Interviewer: The target is a GIY-YIG domain-containing protein from Clostridiaceae, possibly a single domain of it, and the binder is a 71-residue minibinder.

Target sequence: MDKKLSRKEMIAQYKEAKLDMGVYRIKNVKTGKYLLGSTTDIKNIYNKFEFGAQTSTPGVFPRKLAADITEYGFDNFSIEVLELLDVKPEMTKSEIDEELKLLEDIWRDKLGKGNEY

Starting design: SLSKEERKQIGLAILQPQIDFYKAQIRKVEEQIEENKGDGKRVAELEAELSFLKGIYHPLKFAHRLLEDAQ

Structure prediction before any mutation:
Amino acid sequence: MDKKLSRKEMIAQYKEAKLDMGVYRIKNVKTGKYLLGSTTDIKNIYNKFEFGAQTSTPGVFPRKLAADITEYGFDNFSIEVLELLDVKPEMTKSEIDEELKLLEDIWRDKLGKGNEY
Amino acid sequence: SLSKEERKQIGLAILQPQIDFYKAQIRKVEEQIEENKGDGKRVAELEAELSFLKGIYHPLKFAHRLLEDAQ
Repeated sequence: MDKKLSRKEMIAQYKEAKLDMGVYRIKNVKTGKYLLGSTTDIKNIYNKFEFGAQTSTPGVFPRKLAADITEYGFDNFSIEVLELLDVKPEMTKSEIDEELKLLEDIWRDKLGKGNEY
Repeated sequence: SLSKEERKQIGLAILQPQIDFYKAQIRKVEEQIEENKGDGKRVAELEAELSFLKGIYHPLKFAHRLLEDAQ
């Protein structure tokens, strides 16, 4: 019976269960170039992007990305979450950092050369 | 002869003990670094050992993940 969640419950579950730690990219949709990264706080990446866009401050990002944001504008960039880290209860902070580095390296290999900032 | 899946499982079985060993060694060194905070020379020696261990551990984990994902 309650296997089907209400729309409100489903949205709450998505908000609570989503976008914790993982690998992401910030992509220039006009050129296909991107900044690949990993983070323990995906929400912070979205907040940083929104802050930069609202304040017209591309300098909050690394030099090569900031230069292209200045040229193309924030509206031509998107944030994509590529993979969430499956965090286990027994993982230490150091293990989490190593697993994120591993995931980032796997995605760098998968996406290939030539388009990374 | 061995199927593709059997070859995959053998490879994972070979990698896992090495991964487990270096994971344990890394944890041990990290504990030693925390225990020696304030001794800059000792921490530098331990950080060099940590870098060496991670240089072995990371490729083992990378290979394990690629093998897990292989068709």

How does the design sit on the target?

Designer: All the structures and binding outcomes here are predictions, with no experiment behind them. The binder lies against a helical, largely acidic stretch of the target. From the binder's first helix, Arg27 forms a salt bridge with the target's Glu95, and Glu30 hydrogen-bonds to Ser94.

The second helix supplies the rest. Its His58 hydrogen-bonds to the target's Glu98 and Asp105 and rests against Lys101 and Leu102. Lys61 pairs with Glu99 and also touches Leu102, while Phe62 covers Leu102, Asp105, Ile106 and Asp109. Arg65 lies against Ile106 and reaches Glu83 on a target strand.

Interviewer: Taking this as the working design, would K54N be expected to raise or lower binding?

Designer: Neither, most likely. In the binder's second helix, Lys54 only grazes the target's Glu98. Asparagine sits more closely against it but has no charge to offer, and the exchange seems to count for little. We keep the lysine.

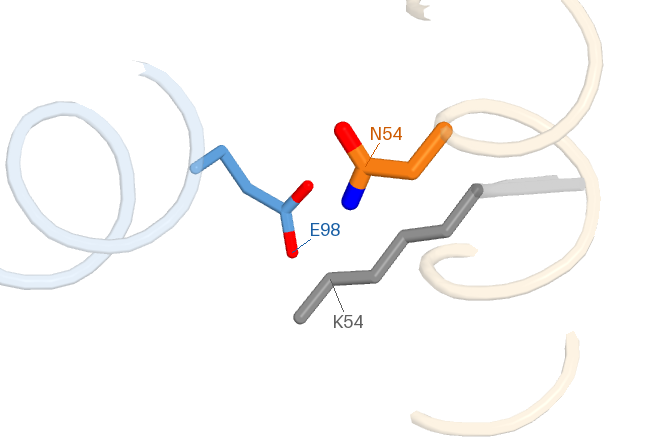
K54N beside the target's Glu98, with the old side chain in gray, the new one in orange and target residues in blue. In every panel, a dashed line is a polar contact in that particular model; the description keeps to bonds found in a majority of the models.

Interviewer: Is the K61H+F62V+R65F variant predicted to bind more tightly?

Designer: No, far less tightly. It has no reliable modelled placement on the target. The substitutions remove the side chains that pair with Glu99 and Glu83 and shrink the one covering Leu102 and Ile106. Any of these could hurt, and this variant can't separate them.

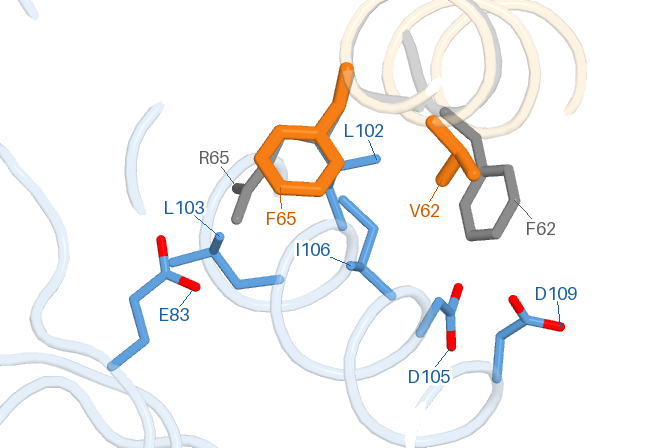
F62V and R65F, overlaid on the earlier design's pose, with the target's Glu83, Leu102, Ile106 and nearby residues.

Interviewer: If the working design acquires Y57R+H58R+R65Y, which way does predicted binding move?

Designer: Downward, and the binding geometry becomes uncertain. The binder's Tyr57 only brushes the target's Glu99, but His58 and Arg65 both make polar contacts. Adding arginines near an acidic surface apparently doesn't compensate for replacing those two.

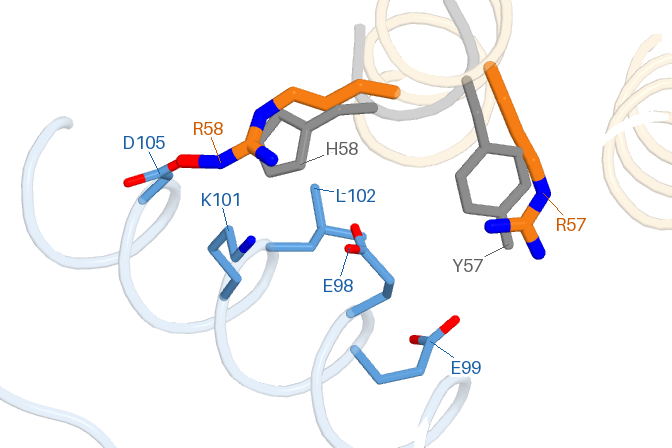
H58R and Y57R with the target's Glu98, Glu99, Lys101, Leu102 and Asp105.

Interviewer: Is I26V+E68K an improvement?

Designer: Yes, a predicted improvement, and it becomes the working design. Neither position 26 in the first helix nor 68 in the second touches the target consistently, before or after, so contacts don't explain it. A more positive binder may suit this acidic site, but neither substitution can be credited alone.

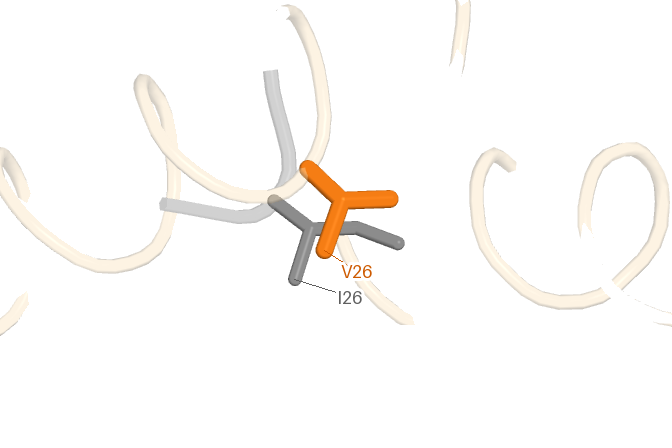
I26V in the binder, with no target residue near enough to draw.

Interviewer: Is K23H likely to strengthen binding?

Designer: No, it probably weakens it. Lys23, in the first helix, makes only glancing contact with the target's Glu95. Histidine adds a hydrogen bond there, and the binder's Arg27 settles against the same glutamate. Those gains don't account for a decline, though giving up a positive charge might.

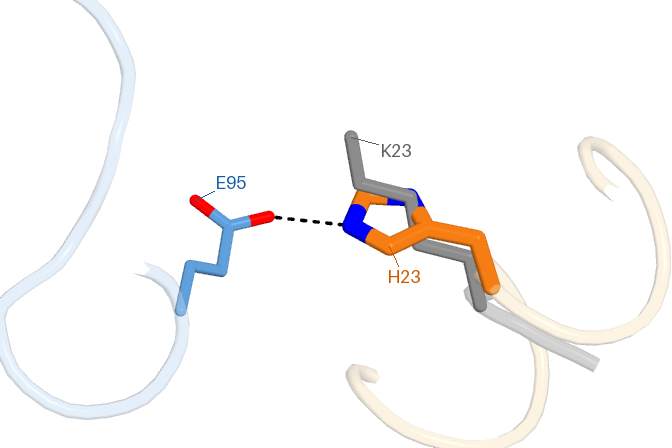
K23H next to the target's Glu95.

Interviewer: If we introduce R27K+F62L+L66D, should we expect the binder to improve?

Designer: No, expect a steep decline, with no dependable pose. The binder trades away the arginine paired with Glu95 and the ring spanning Leu102 to Asp109. It also puts an aspartate where Leu66, in its second helix, skims the target's Asp109, inviting repulsion. The blame could be shared.

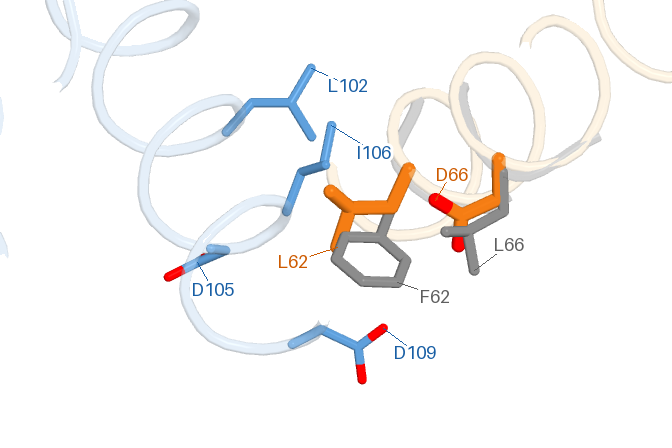
F62L and L66D, overlaid on the earlier design's pose, with the target's Leu102, Asp105, Ile106 and Asp109.

Interviewer: Would R27K+R65K+L66R be expected to raise or lower binding?

Designer: Lower it sharply, and again the complex is poorly defined. Positions 27 and 65 stay positive, and 66 gains a charge near the target's Asp109, so charge alone seems insufficient. Lysine may lack the reach and paired hydrogen bonds that arginine offers Glu95 or Glu83, though Arg66 could also be responsible.

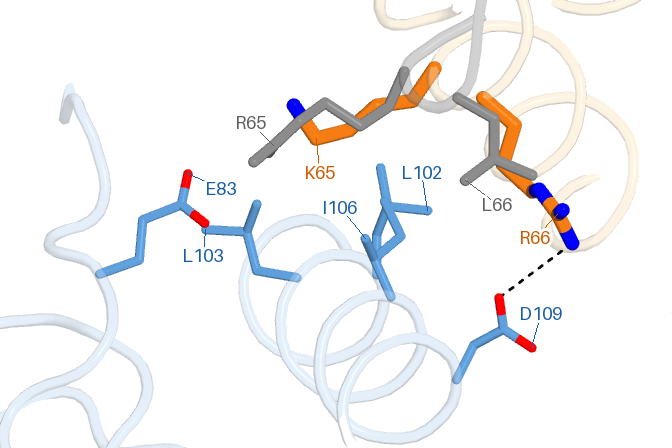
R65K and L66R with the target's Glu83, Leu102, Leu103, Ile106 and Asp109.

Interviewer: Does the H58F variant bind more tightly in the model?

Designer: No, less tightly. Phenylalanine can't make histidine's hydrogen bonds to the target's Glu98 and Asp105, and it ends up resting only on Glu98. Elsewhere the binder's Lys54 gains a salt bridge to Glu98, but Tyr57 loses its contact there, and Glu30 leaves Ser94 and approaches the like-charged Glu95. The histidine may help hold the binder in register.

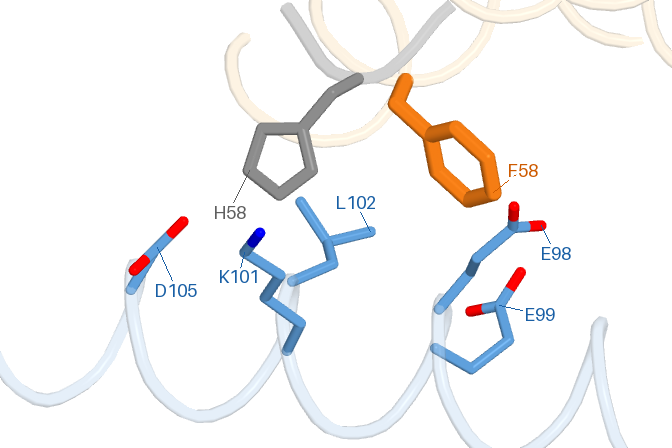
H58F among the target's Glu98, Glu99, Lys101, Leu102 and Asp105.

Interviewer: With Y57H+R65L+L66V, which direction would binding move?

Designer: Far downward, most likely, and no convincing pose emerges. In the working design, Tyr57 leans on the target's Glu98 and Leu66 hardly meets Asp109. I suspect position 65 most, since leucine can't replace the salt bridge to Glu83, but three things change at once.

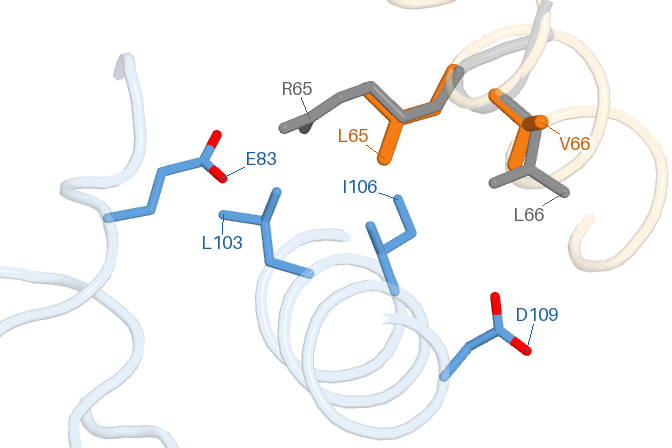
R65L and L66V, overlaid on the earlier design's pose, with the target's Glu83, Leu103, Ile106 and Asp109.

Interviewer: Is R65Q on its own an improvement?

Designer: No, it's a large predicted step backward. This single substitution leaves the binder without a well-defined placement. Glutamine is polar, but shorter than arginine and neutral, which suggests that the charged reach past the target's Ile106 to Glu83 anchors the interface.

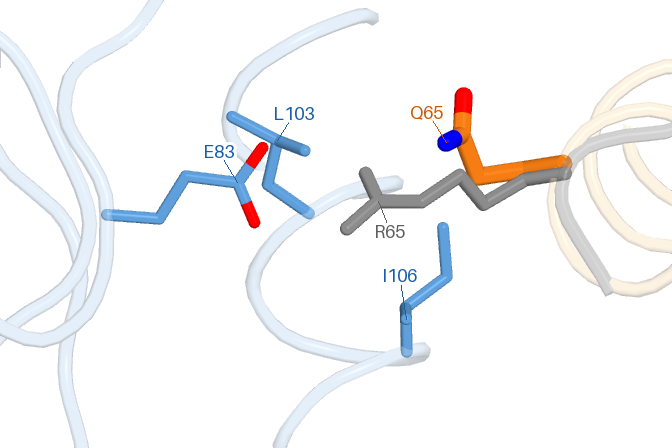
R65Q, overlaid on the earlier design's pose, with the target's Glu83, Leu103 and Ile106.

Interviewer: Is L66F likely to strengthen binding?

Designer: No, it probably weakens it. Leucine and phenylalanine both just graze the target's Asp109, so the larger ring buys no new interaction. The contacts don't show why it does worse.

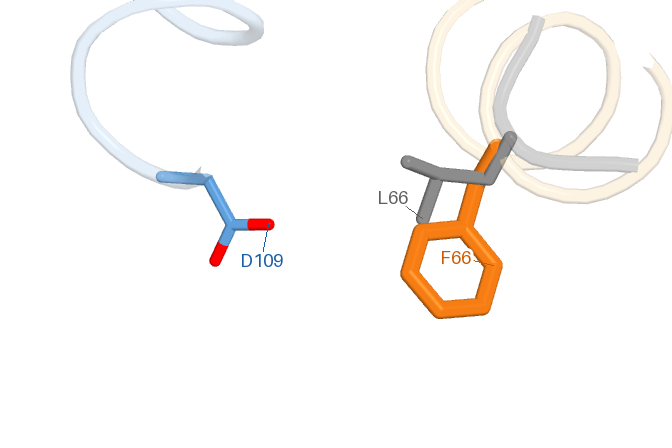
L66F near the target's Asp109.

Interviewer: Should we expect Y57K to improve the binder?

Designer: Yes, expect a large improvement, and this is now the working design. Tyrosine merely lies against the target's Glu98, whereas lysine forms a salt bridge with it. The binder's Lys54 also closes in and pairs with that glutamate. His58 gives up its hydrogen bond to Glu98, but two complementary charges appear to be worth more.

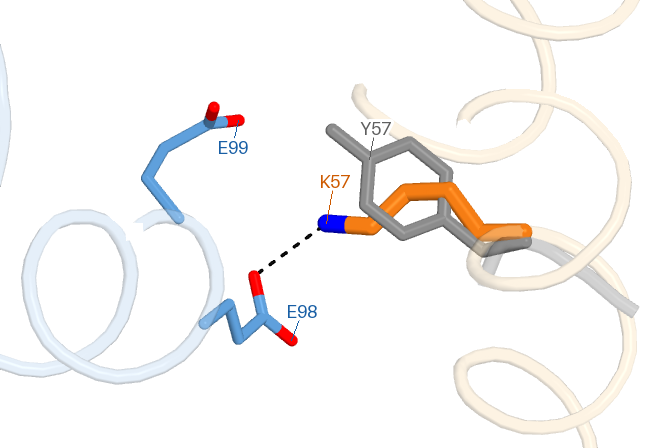
Y57K with the target's Glu98 and Glu99.

Interviewer: Would K61V be expected to raise or lower binding?

Designer: Lower it a great deal. Valine still touches the target's Leu102, but the salt bridge to Glu99 is gone. The binder also loses the pairing of Lys54 with Glu98 and the contact of His58 with Lys101. Leaving Glu99 without a partner plausibly loosens this whole stretch.

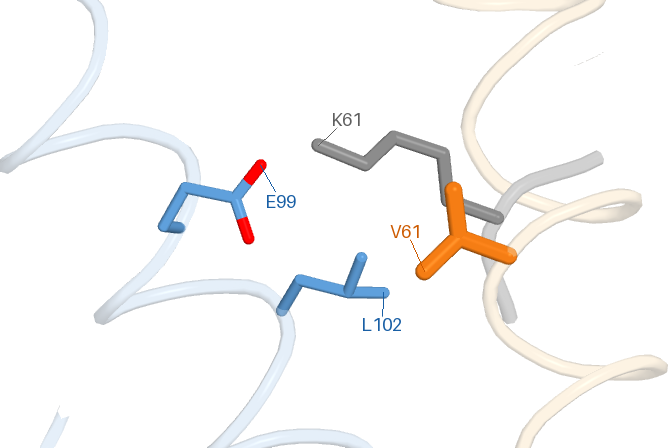
K61V with the target's Glu99 and Leu102.

Interviewer: Is the R27K+K61R+F62M variant predicted to bind more tightly?

Designer: No, less tightly. Arg61 preserves the contacts with the target's Glu99 and Leu102. However, Lys27 doesn't hold Glu95, Glu30 lets go of Ser94, and Met62 no longer reaches Asp109. The binder's Leu66 now meets Asp109 and its Asp69 pairs with Lys110, but these gains apparently can't offset the loss of the first helix's grip.

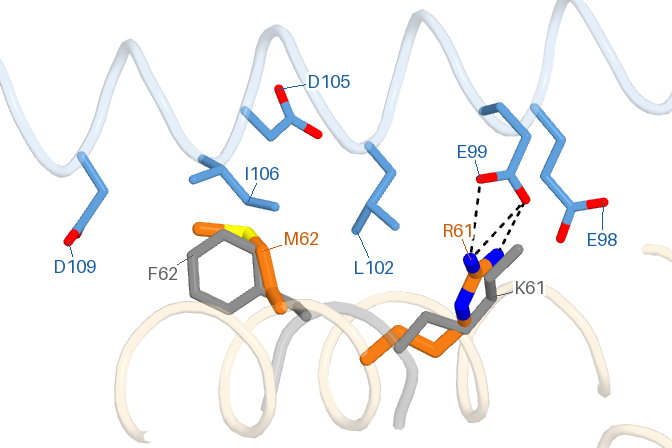
F62M and K61R with the target's Glu99, Leu102, Ile106, Asp109 and nearby residues.

Interviewer: If the current working design, with Lys57, acquires H58F, which way does binding move?

Designer: Downward, most likely. This time phenylalanine keeps the contacts with the target's Lys101, Leu102 and Asp105, and only the hydrogen bond to Asp105 disappears. That bond is lost in both H58F variants, which suggests that the position needs a polar ring.

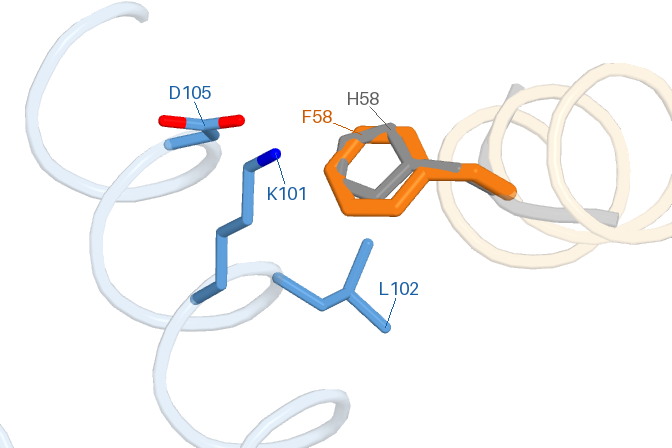
H58F against the target's Lys101, Leu102 and Asp105.

Interviewer: Is R65W an improvement?

Designer: No, the prediction is a large step backward. Tryptophan still covers the target's Ile106 but can't form a salt bridge with Glu83. Bulk seems a poor replacement for that charge.

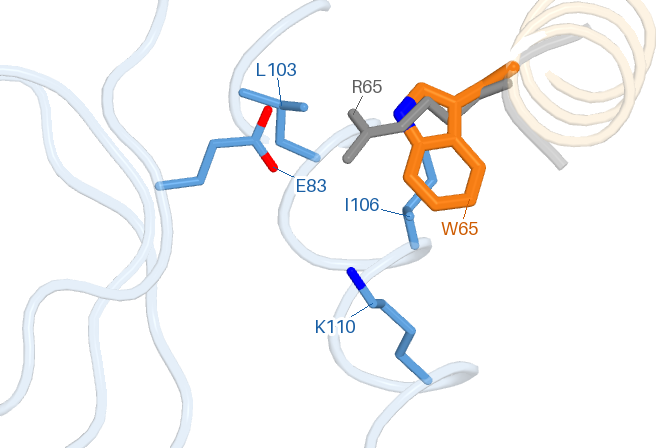
R65W with the target's Glu83, Leu103, Ile106 and Lys110.

Interviewer: Is K57R+K61A+L66I likely to strengthen binding?

Designer: Yes, likely, and it becomes the working design. Position 57 switches its salt bridge from the target's Glu98 to Glu99, the partner that position 61 gives up. Ala61 still touches Leu102, and Ile66 stays at the fringe of Asp109. Unlike K61V, this variant keeps Glu99 paired, which may be why a small side chain is tolerated at 61. We can't assign the gain to any one substitution.

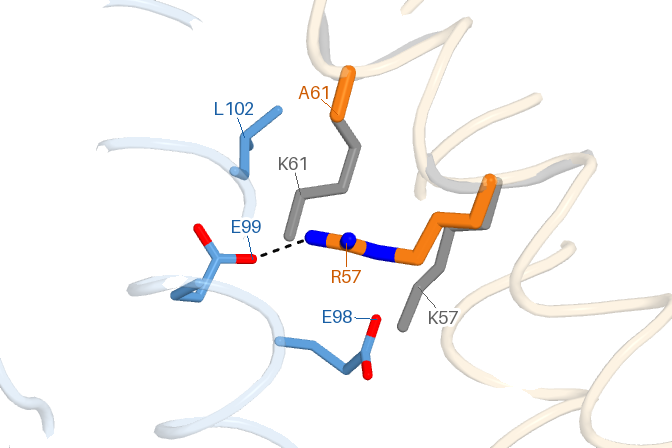
K61A and K57R with the target's Glu98, Glu99 and Leu102.

Interviewer: If we introduce E30G, should we expect the binder to improve?

Designer: No, expect a large decline. Glycine has no side chain to hydrogen-bond with the target's Ser94. The binder's Lys54 takes up that serine but abandons its salt bridge to Glu98, and extra packing by Arg27 on Glu90 and Glu95 doesn't rescue the variant. Glycine may also destabilize the first helix.

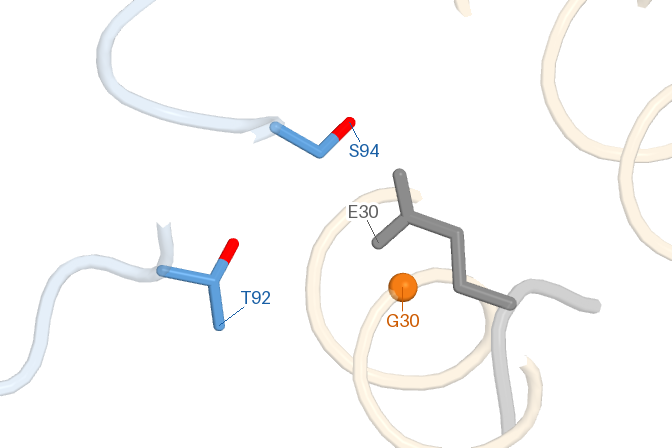
E30G near the target's Thr92 and Ser94.

Interviewer: Would R65Q be expected to raise or lower binding in the present working design?

Designer: Lower it, by a wide margin. Glutamine stays against the target's Ile106 and removes a positive charge that sits close to Lys110, yet it forfeits the salt bridge to Glu83. That pairing seems to outweigh the nearby repulsion.

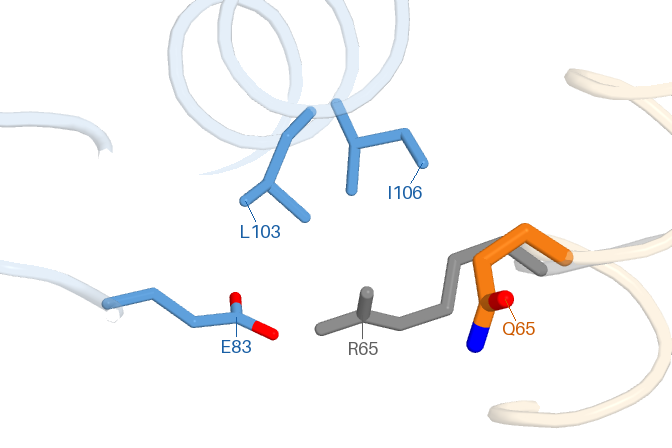
R65Q with the target's Glu83, Leu103 and Ile106.

Interviewer: Which design comes out best overall?

Designer: The one carrying I26V+Y57R+K61A+L66I+E68K relative to the start. It has a confidently modelled interface and is predicted to bind far better than the starting design.

Final design: SLSKEERKQIGLAILQPQIDFYKAQVRKVEEQIEENKGDGKRVAELEAELSFLKGIRHPLAFAHRILKDAQ

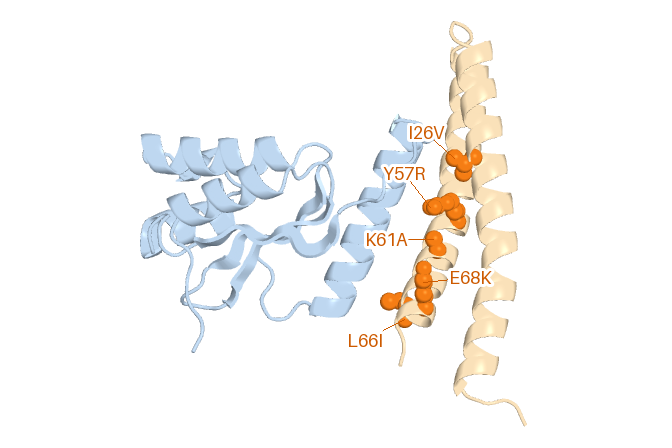
The whole final complex, with the target in pale blue, the binder in pale orange and side chains that differ from the start as orange spheres.

Interviewer: What does this target want from a binder?

Designer: The predictions favor positive side chains placed to meet particular glutamates. The clearest case is the binder's Arg65, reaching the target's Glu83, since every variant that replaces it does worse. Glu98 and Glu99 each appear to want a partner too, supplied in the final design by Lys54 and Arg57. With Glu99 paired that way, position 61 can be an alanine resting on Leu102.

They also favor His58, for packing combined with a hydrogen bond to the target's Asp105, and Phe62 across Leu102 and Ile106. On the binder's first helix, Glu30 holds Ser94, while Arg27 engages Glu95 and the backbone of Glu90. The case for Phe62 and Arg27 is less direct, because neither is ever changed alone.

What they disfavor is leaving Glu83 or Glu99 unpaired, putting glycine at 30 or histidine at 23, and adding aromatic bulk at 58, 65 or 66 that brings no polar interaction with it.